Editing an antibody against an avidin family protein

The target was an avidin family protein from Legionella: MNLKALCFTTMMASAALAQPLYSEQNNSLTFKNKRGSLLELTIQSDNQISGYFTTAVASKSCPDAVGTKRPVTGYIVGNALTFSVVYPMCQSVLSISGNFTKNQNNIDTISILTHQAVDITHEGPGARFIGHDTYRKVS

The starting antibody Fv, numbered sequentially along each chain, was: VH: QVQLVQSGAEVKKPGASVKVSCKAFGYTFTDHVIHWVRQAPGQGLEWVGWIFPEEGITNYAQKFQGRVTMTRDTSISTAYMELSRLRSDDTAVYYCARSGNGTSGLDIWGQGTMVTVSS VL: DIQMTQSPSSVSASVGDRVTIACRASESVDEFLNWYQQRPGKAPQLLIYAADILESGVPSRFSGSGSGTDFTLTINSLQPEDFATYYCQQLYTPLRTFGGGTKLEIK

Predicted structure:
Amino acid sequence: MNLKALCFTTMMASAALAQPLYSEQNNSLTFKNKRGSLLELTIQSDNQISGYFTTAVASKSCPDAVGTKRPVTGYIVGNALTFSVVYPMCQSVLSISGNFTKNQNNIDTISILTHQAVDITHEGPGARFIGHDTYRKVS
Amino acid sequence: QVQLVQSGAEVKKPGASVKVSCKAFGYTFTDHVIHWVRQAPGQGLEWVGWIFPEEGITNYAQKFQGRVTMTRDTSISTAYMELSRLRSDDTAVYYCARSGNGTSGLDIWGQGTMVTVSS
Amino acid sequence: DIQMTQSPSSVSASVGDRVTIACRASESVDEFLNWYQQRPGKAPQLLIYAADILESGVPSRFSGSGSGTDFTLTINSLQPEDFATYYCQQLYTPLRTFGGGTKLEIK
Repeated sequence: MNLKALCFTTMMASAALAQPLYSEQNNSLTFKNKRGSLLELTIQSDNQISGYFTTAVASKSCPDAVGTKRPVTGYIVGNALTFSVVYPMCQSVLSISGNFTKNQNNIDTISILTHQAVDITHEGPGARFIGHDTYRKVS
Repeated sequence: QVQLVQSGAEVKKPGASVKVSCKAFGYTFTDHVIHWVRQAPGQGLEWVGWIFPEEGITNYAQKFQGRVTMTRDTSISTAYMELSRLRSDDTAVYYCARSGNGTSGLDIWGQGTMVTVSS
Repeated sequence: DIQMTQSPSSVSASVGDRVTIACRASESVDEFLNWYQQRPGKAPQLLIYAADILESGVPSRFSGSGSGTDFTLTINSLQPEDFATYYCQQLYTPLRTFGGGTKLEIK
């Protein structure tokens, strides 16, 4: 997968292109999976990412999450990234990690793995693996 | 006892607004999503939207977007639904209902509030 | 938007009968399907969630089945208190669509 701004594999390459790439850090990059879940990411200058995740499909344990726009924060190094989502209405958190790939020097897809943890003081399985998914750049 | 108690019936003219209250008892108000569902006389159930009291975030059915506002006051464990620019086809019983943890089934319902819109 | 179609719209049956009510979604909703009972003049009550799991306190004569687009609610050995209207509701999309309802009349 790729993020907008033509990511590079080393900080030296980023430094060489610092102005063009990081001058576009205010641009959000938007991705969707095949179910229509929306991921909006902004790369920040300190290996951080921020943005929003809006799921079109919820886990069985948390249907109320569908359609909620949740803030995300996380980290990015090279083409590797991670972020987390809090769902207080479901007493749960979602952890995401994965990689982006590029097509013709543009960020194109993000492949991710997801894990859910549910507050064990309520009924539910606690921590569990949800699956993997692919997000593709919109536009 | 776990329950939701709604405000009383309202009669309104077209173009007015109505604000229905829903007070929660017997559980932690901020832990559960509150849904609003309406039922026109002799008709089925129609989902209006929901509010999550802890954060105040909302989700509305597109049909009501721009006319409905859901709010809450966590200090008195009360949710509110306000519907503006009323028309005769908004005449219905309006229910609030709590979403169950881990199920998202509407497991506790208020008694309903009849809103009548007539000229 | 996902359309939820219930059938039949009404049914008459005798105490002790087995009644089956259908709910069809215009596109897959996986197992995100709830059933509610509404007695005349009362608020609805949750019967079944996740297509086939009975809510606490619901009599075992009620059962749900199905996934994807086709769902059923079954009442075995119908009782007089089961006179009500039954609604399905999908929770797969943000819209939370209800079916049109099935009115059960007991002879």

All structures and outcomes here are computational predictions, and none was measured in an experiment.

The first variant changed light-chain leucine 91 to tryptophan in CDR-L3, and it ranked worse than the starting sequence. Leu91 had only grazed the target's Pro63 and Val66. The variant could not be placed reliably on the target, so a lack of room for the large ring is only a guess.

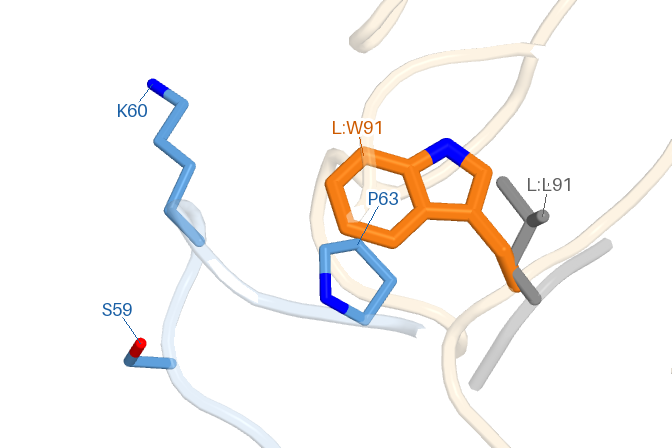
Light-chain leucine 91 to tryptophan is overlaid on the earlier pose, with the old side chain gray, the new one orange, and target Ser59, Lys60 and Pro63 blue. These views use one predicted model apiece and draw its polar contacts as dashes; a bond that most other predictions lack is treated as absent in the text.

Heavy-chain glutamate 55 to aspartate, in CDR-H2, was predicted to be deleterious. Glu55 had formed a salt bridge with target Arg70. Aspartate keeps the charge but is one carbon shorter and may not have reached, though no dependable structure emerged to show this.

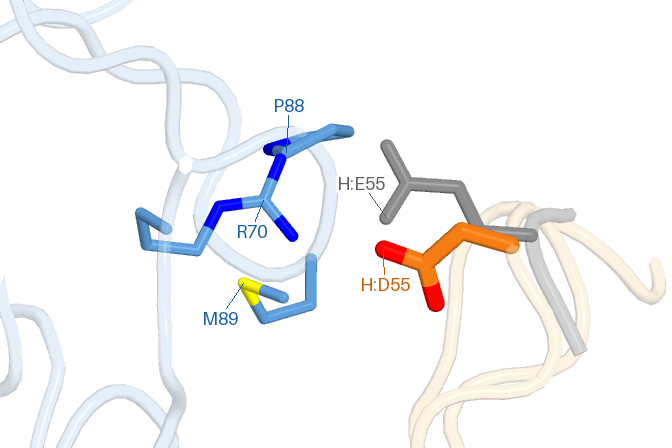
Heavy-chain glutamate 55 to aspartate is overlaid on the earlier pose beside target Arg70, Pro88 and Met89.

A variant combining heavy-chain serine 104 to threonine, light-chain aspartate 30 to lysine and light-chain leucine 91 to phenylalanine ranked worse. Heavy-chain Ser104 had hydrogen-bonded to target Asp64, and light-chain Asp30 had paired with target Arg35. Crowding or charge repulsion could have been responsible, but the binding geometry was uncertain and no edit was isolated.

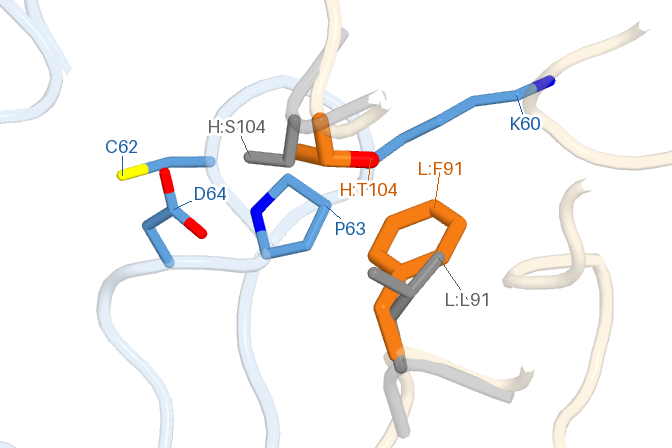
Heavy-chain serine 104 to threonine and light-chain leucine 91 to phenylalanine are overlaid on the earlier pose near target Lys60, Cys62, Pro63 and Asp64.

In CDR-H3, heavy-chain glycine 102 to arginine was predicted to be beneficial. Glycine had only brushed target Lys60 and Ser61, whereas arginine lay against Val118 and His122 and hydrogen-bonded to the backbone of Asp119 and His122. Heavy-chain Asn101 also gained a hydrogen bond to the backbone of target Met89. Arginine's long reach probably helped, and this variant became the parent sequence for subsequent edits.

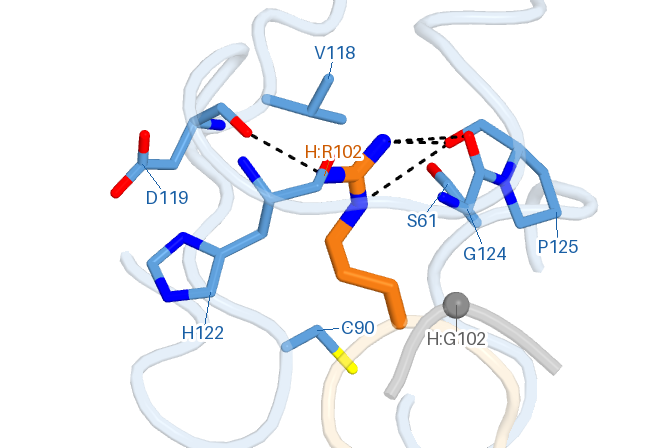
Heavy-chain glycine 102 to arginine is shown with target Ser61, Val118, Asp119 and His122.

Heavy-chain serine 99 to proline, in the same loop, ranked far worse than the parent sequence. Ser99 had hydrogen-bonded to target Asp64. The variant's contacts were unresolved, but proline has no hydroxyl to offer and may also have distorted the loop.

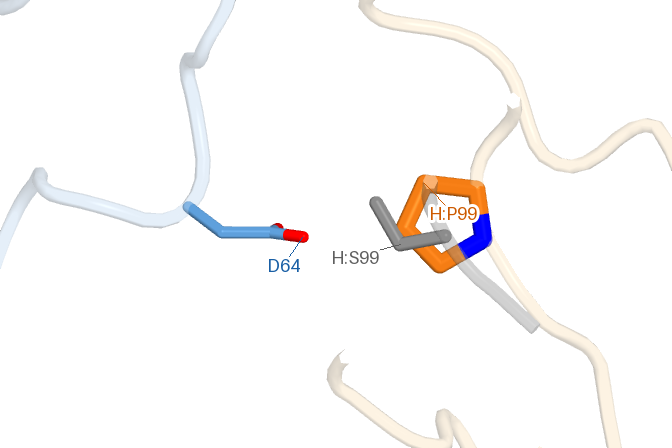
Heavy-chain serine 99 to proline is shown with target Asp64.

Light-chain leucine 91 to serine was far inferior by the score. In the parent sequence, Leu91 now rested against target Pro63, while the variant had no convincing placement. Since tryptophan had also fared poorly, the site may suit a medium-sized hydrophobic side chain.

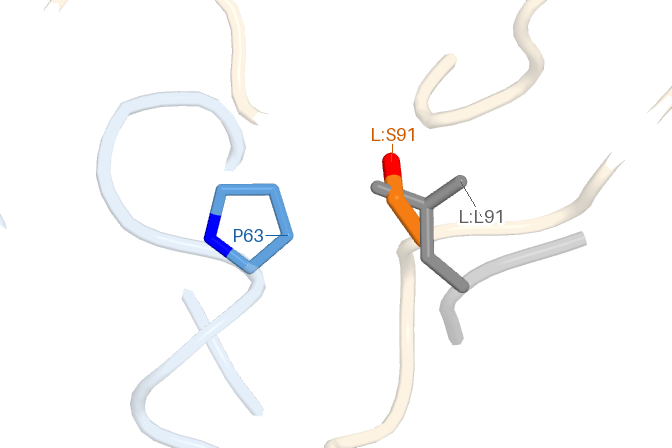
Light-chain leucine 91 to serine is overlaid on the earlier pose beside target Pro63.

Changing heavy-chain phenylalanine 52 to valine, in CDR-H2, was predicted to be strongly deleterious. The ring had covered target Pro88 and Met89. No trustworthy complex was obtained, but valine was plausibly too short to span this nonpolar patch.

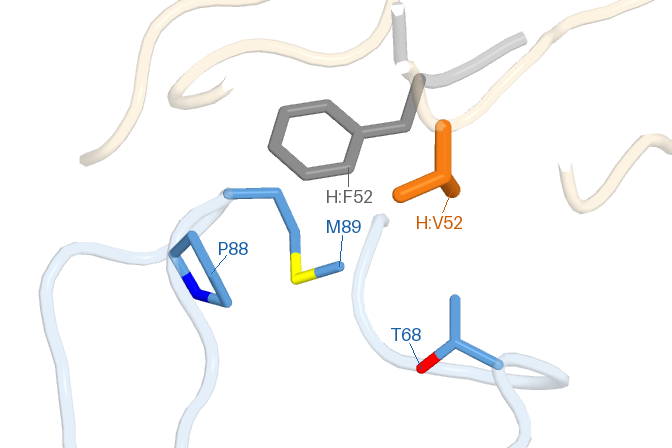
Heavy-chain phenylalanine 52 to valine is shown with target Thr68, Pro88 and Met89.

Together, heavy-chain tryptophan 50 to asparagine, heavy-chain phenylalanine 52 to valine and light-chain tyrosine 92 to threonine ranked far worse. These edits removed rings that had lain against target Thr68, Pro88 and Met89 or skimmed Ala56 and Val66, and left the binding mode unclear. The valine edit had been very costly alone, so the other two could not be judged.

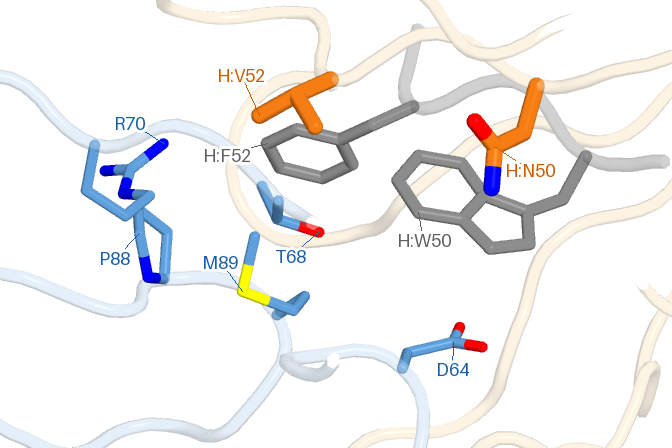
Heavy-chain tryptophan 50 to asparagine and phenylalanine 52 to valine appear with target Thr68, Pro88 and Met89.

Heavy-chain phenylalanine 52 to leucine was far inferior by the score. Leucine is longer than valine, yet it too gave no reliable arrangement on the target. This suggests that target Pro88 and Met89 favored a broad aromatic face over hydrophobicity alone.

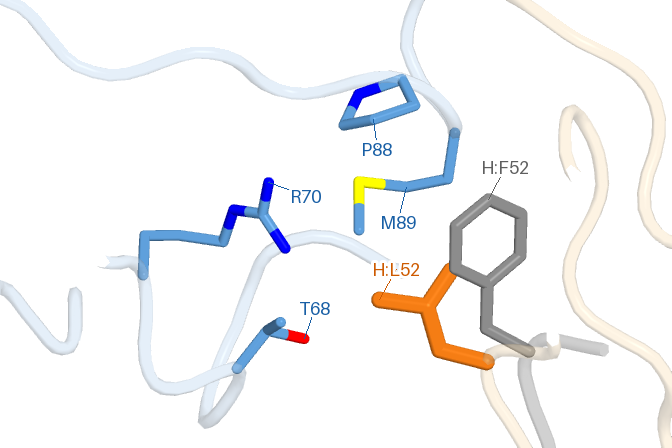
Heavy-chain phenylalanine 52 to leucine is shown with target Thr68, Arg70, Pro88 and Met89.

The next variant carried heavy-chain asparagine 101 to arginine, heavy-chain threonine 103 to proline and light-chain leucine 91 to aspartate, and it was predicted to be strongly deleterious. The asparagine had bonded to the backbone of target Met89, while the threonine grazed target Pro63 and the leucine rested on it. A charge beside that nonpolar ring may have hurt, but the new contacts were unknown and any of the edits could have contributed.

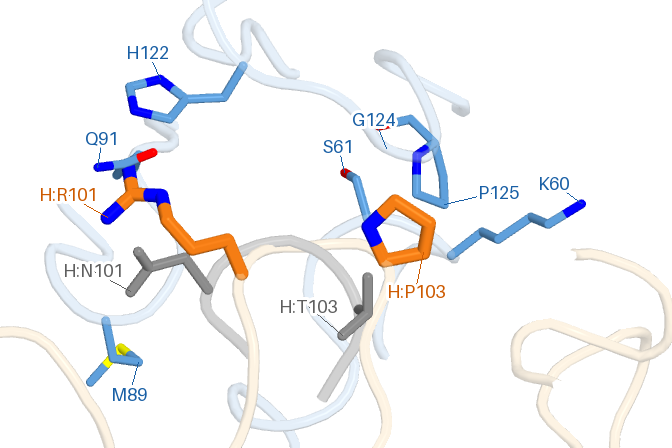
Heavy-chain asparagine 101 to arginine and threonine 103 to proline are overlaid on the earlier pose near target Lys60, Ser61, Met89 and Gln91.

Heavy-chain valine 33 to isoleucine, in CDR-H1, ranked better and joined Arg102 in the parent sequence. Both valine and isoleucine sat against target Asp64 and Met89, and heavy-chain Trp50 lost its contact with target Thr68. The extra carbon may have filled space more snugly, but the contacts did not explain the gain.

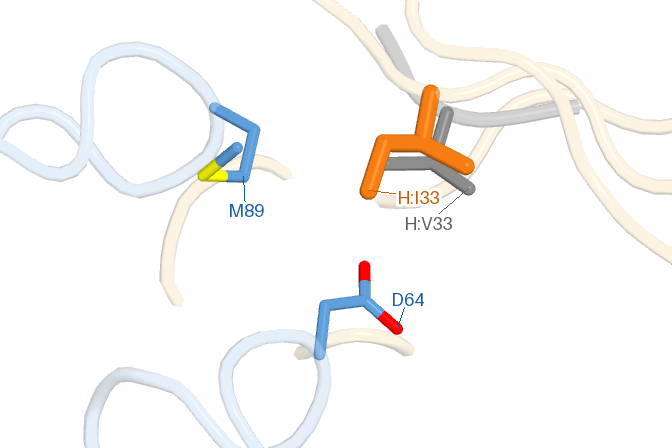
Heavy-chain valine 33 to isoleucine is shown with target Asp64 and Met89.

In CDR-L1, light-chain phenylalanine 32 to tyrosine was predicted to be deleterious. Phenylalanine had lain across target Ala58, Ser59, Lys60 and Pro63, whereas tyrosine leaned only on Lys60 and hydrogen-bonded to the Ala58 backbone. The heavy chain gained contacts at target Pro88 and Met89, but heavy-chain Arg102 lost a hydrogen bond to target Pro125, and light-chain Pro94 came away from target Val66. The losses may have outweighed the new bonds.

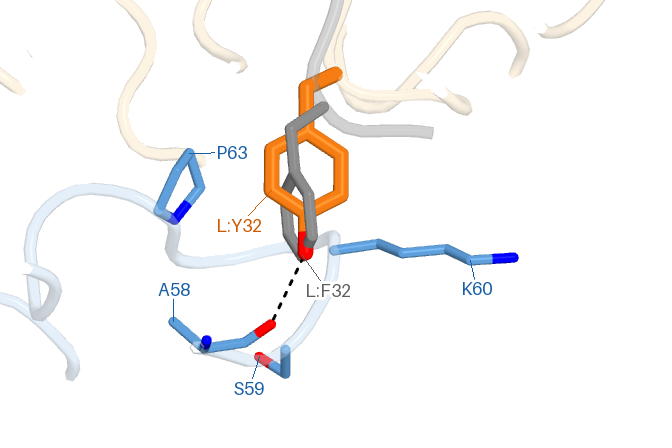
Light-chain phenylalanine 32 to tyrosine is shown with target Ala58, Ser59, Lys60 and Pro63.

Heavy-chain serine 99 to glycine ranked far worse. The hydrogen bond to target Asp64 disappeared, as did the one from heavy-chain Asn101 to target Met89. Flexible glycine and rigid proline had both done badly, which points to the serine hydroxyl as the likely common factor.

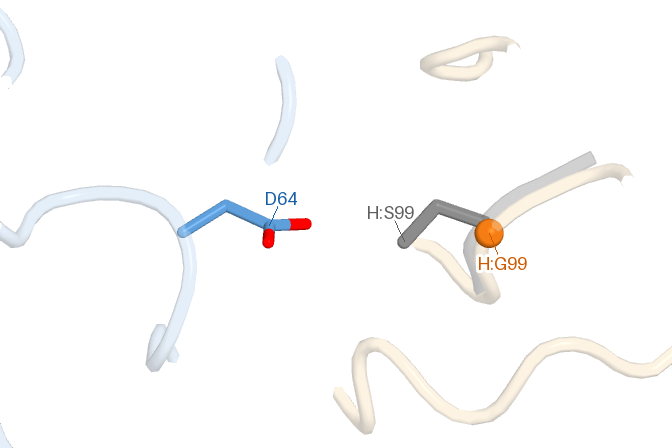
Heavy-chain serine 99 to glycine is shown with target Asp64.

A variant with heavy-chain glycine 100 to serine, heavy-chain threonine 103 to glycine and light-chain phenylalanine 32 to valine was superior by the score and became the parent sequence. The serine made no lasting target contact, the new glycine skimmed target Lys60, Ser61 and Pro63, and the valine kept contact with Ala58, Lys60 and Pro63. On the heavy chain, His35 gained a hydrogen bond to target Asp64, Trp50 regained target Thr68, and Arg102 traded target Val118, Asp119 and Pro125 for Glu123. Smaller side chains may have let the loops settle differently, although no single edit could be credited.

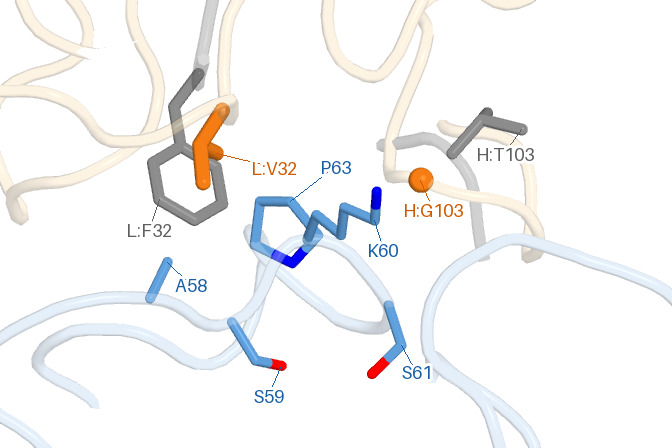
Light-chain phenylalanine 32 to valine and heavy-chain threonine 103 to glycine appear with target Ala58, Ser59, Lys60, Ser61 and Pro63.

Light-chain glutamate 31 to isoleucine, in CDR-L1, was predicted to be strongly deleterious. Glu31 had made only glancing contact with target Lys60, too little to explain the result, and the variant's position was uncertain. A longer-range attraction between the charges may have mattered.

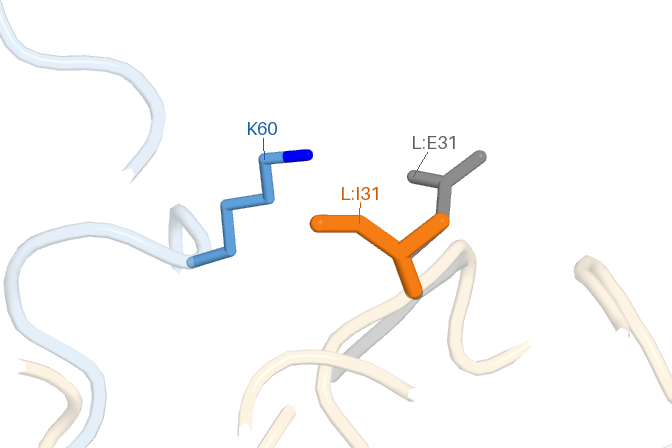
Light-chain glutamate 31 to isoleucine is overlaid on the earlier pose beside target Lys60.

Combining heavy-chain serine 104 to phenylalanine, light-chain tyrosine 92 to alanine and light-chain threonine 93 to aspartate gave a variant that ranked worse. Phenylalanine exchanged serine's hydrogen bonds to target Asp64 for packing against Lys60, Ser61, Gly124 and Pro125. Alanine kept a backbone hydrogen bond with target Ala58 but lost tyrosine's bond to Arg35 and its packing on Val57 and Ala58. Aspartate, like threonine, stayed peripheral. The lost hydrogen bonds are a plausible cause, but other contacts shifted too and the edits could not be separated.

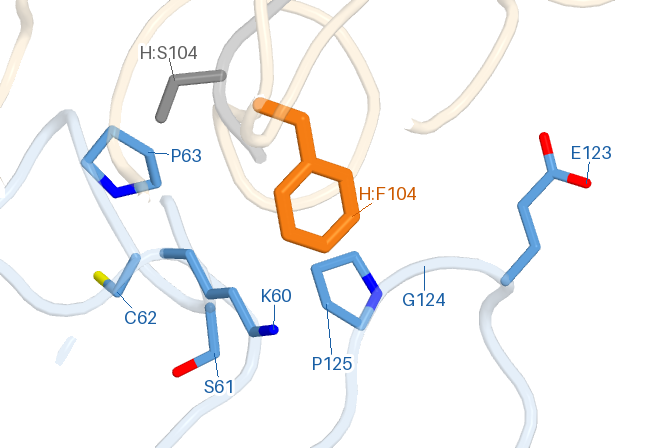
Heavy-chain serine 104 to phenylalanine is shown with target Lys60, Ser61, Pro63, Gly124 and Pro125.

The best design carried heavy-chain Ile33, Ser100, Arg102 and Gly103 with light-chain Val32. It ranked far better than the start, and its interface was predicted with moderate confidence.

Its sequence was: VH: QVQLVQSGAEVKKPGASVKVSCKAFGYTFTDHIIHWVRQAPGQGLEWVGWIFPEEGITNYAQKFQGRVTMTRDTSISTAYMELSRLRSDDTAVYYCARSSNRGSGLDIWGQGTMVTVSS VL: DIQMTQSPSSVSASVGDRVTIACRASESVDEVLNWYQQRPGKAPQLLIYAADILESGVPSRFSGSGSGTDFTLTINSLQPEDFATYYCQQLYTPLRTFGGGTKLEIK

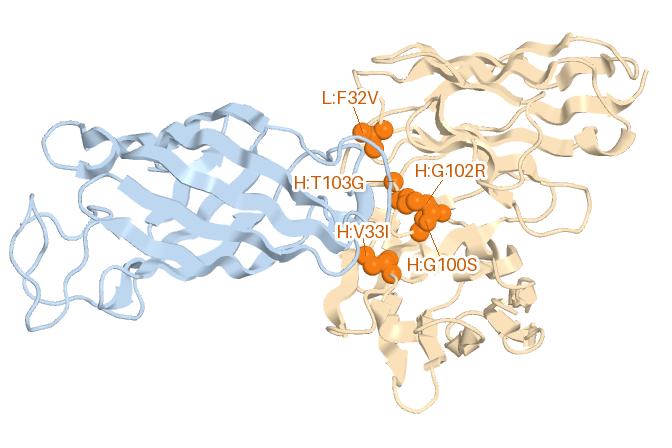
The final complex shows the target in pale blue and the binder in pale orange, with side chains that differ from the start as orange spheres.

Against this target, the predictions favor a binder that surrounds target Asp64 with hydrogen-bond donors: the small hydroxyls of heavy-chain Ser99 and Ser104, supported by heavy-chain His35 and light-chain Arg96. They favor an aromatic ring at heavy-chain 52 over target Pro88 and Met89, isoleucine at heavy-chain 33, and a medium-sized hydrophobic residue at light-chain 91 against target Pro63. Around this core, they prefer long charged side chains, namely heavy-chain Glu55 by target Arg70, heavy-chain Arg102 by target Glu123, and light-chain Glu31 near target Lys60. Heavy-chain Trp50 and light-chain Tyr92 add aromatic contacts, though neither was edited alone.

The predictions argue against removing the hydroxyl at heavy-chain 99, swapping the ring at heavy-chain 52 for an aliphatic group, shortening heavy-chain Glu55, making light-chain 31 hydrophobic, or making light-chain 91 bulky or polar.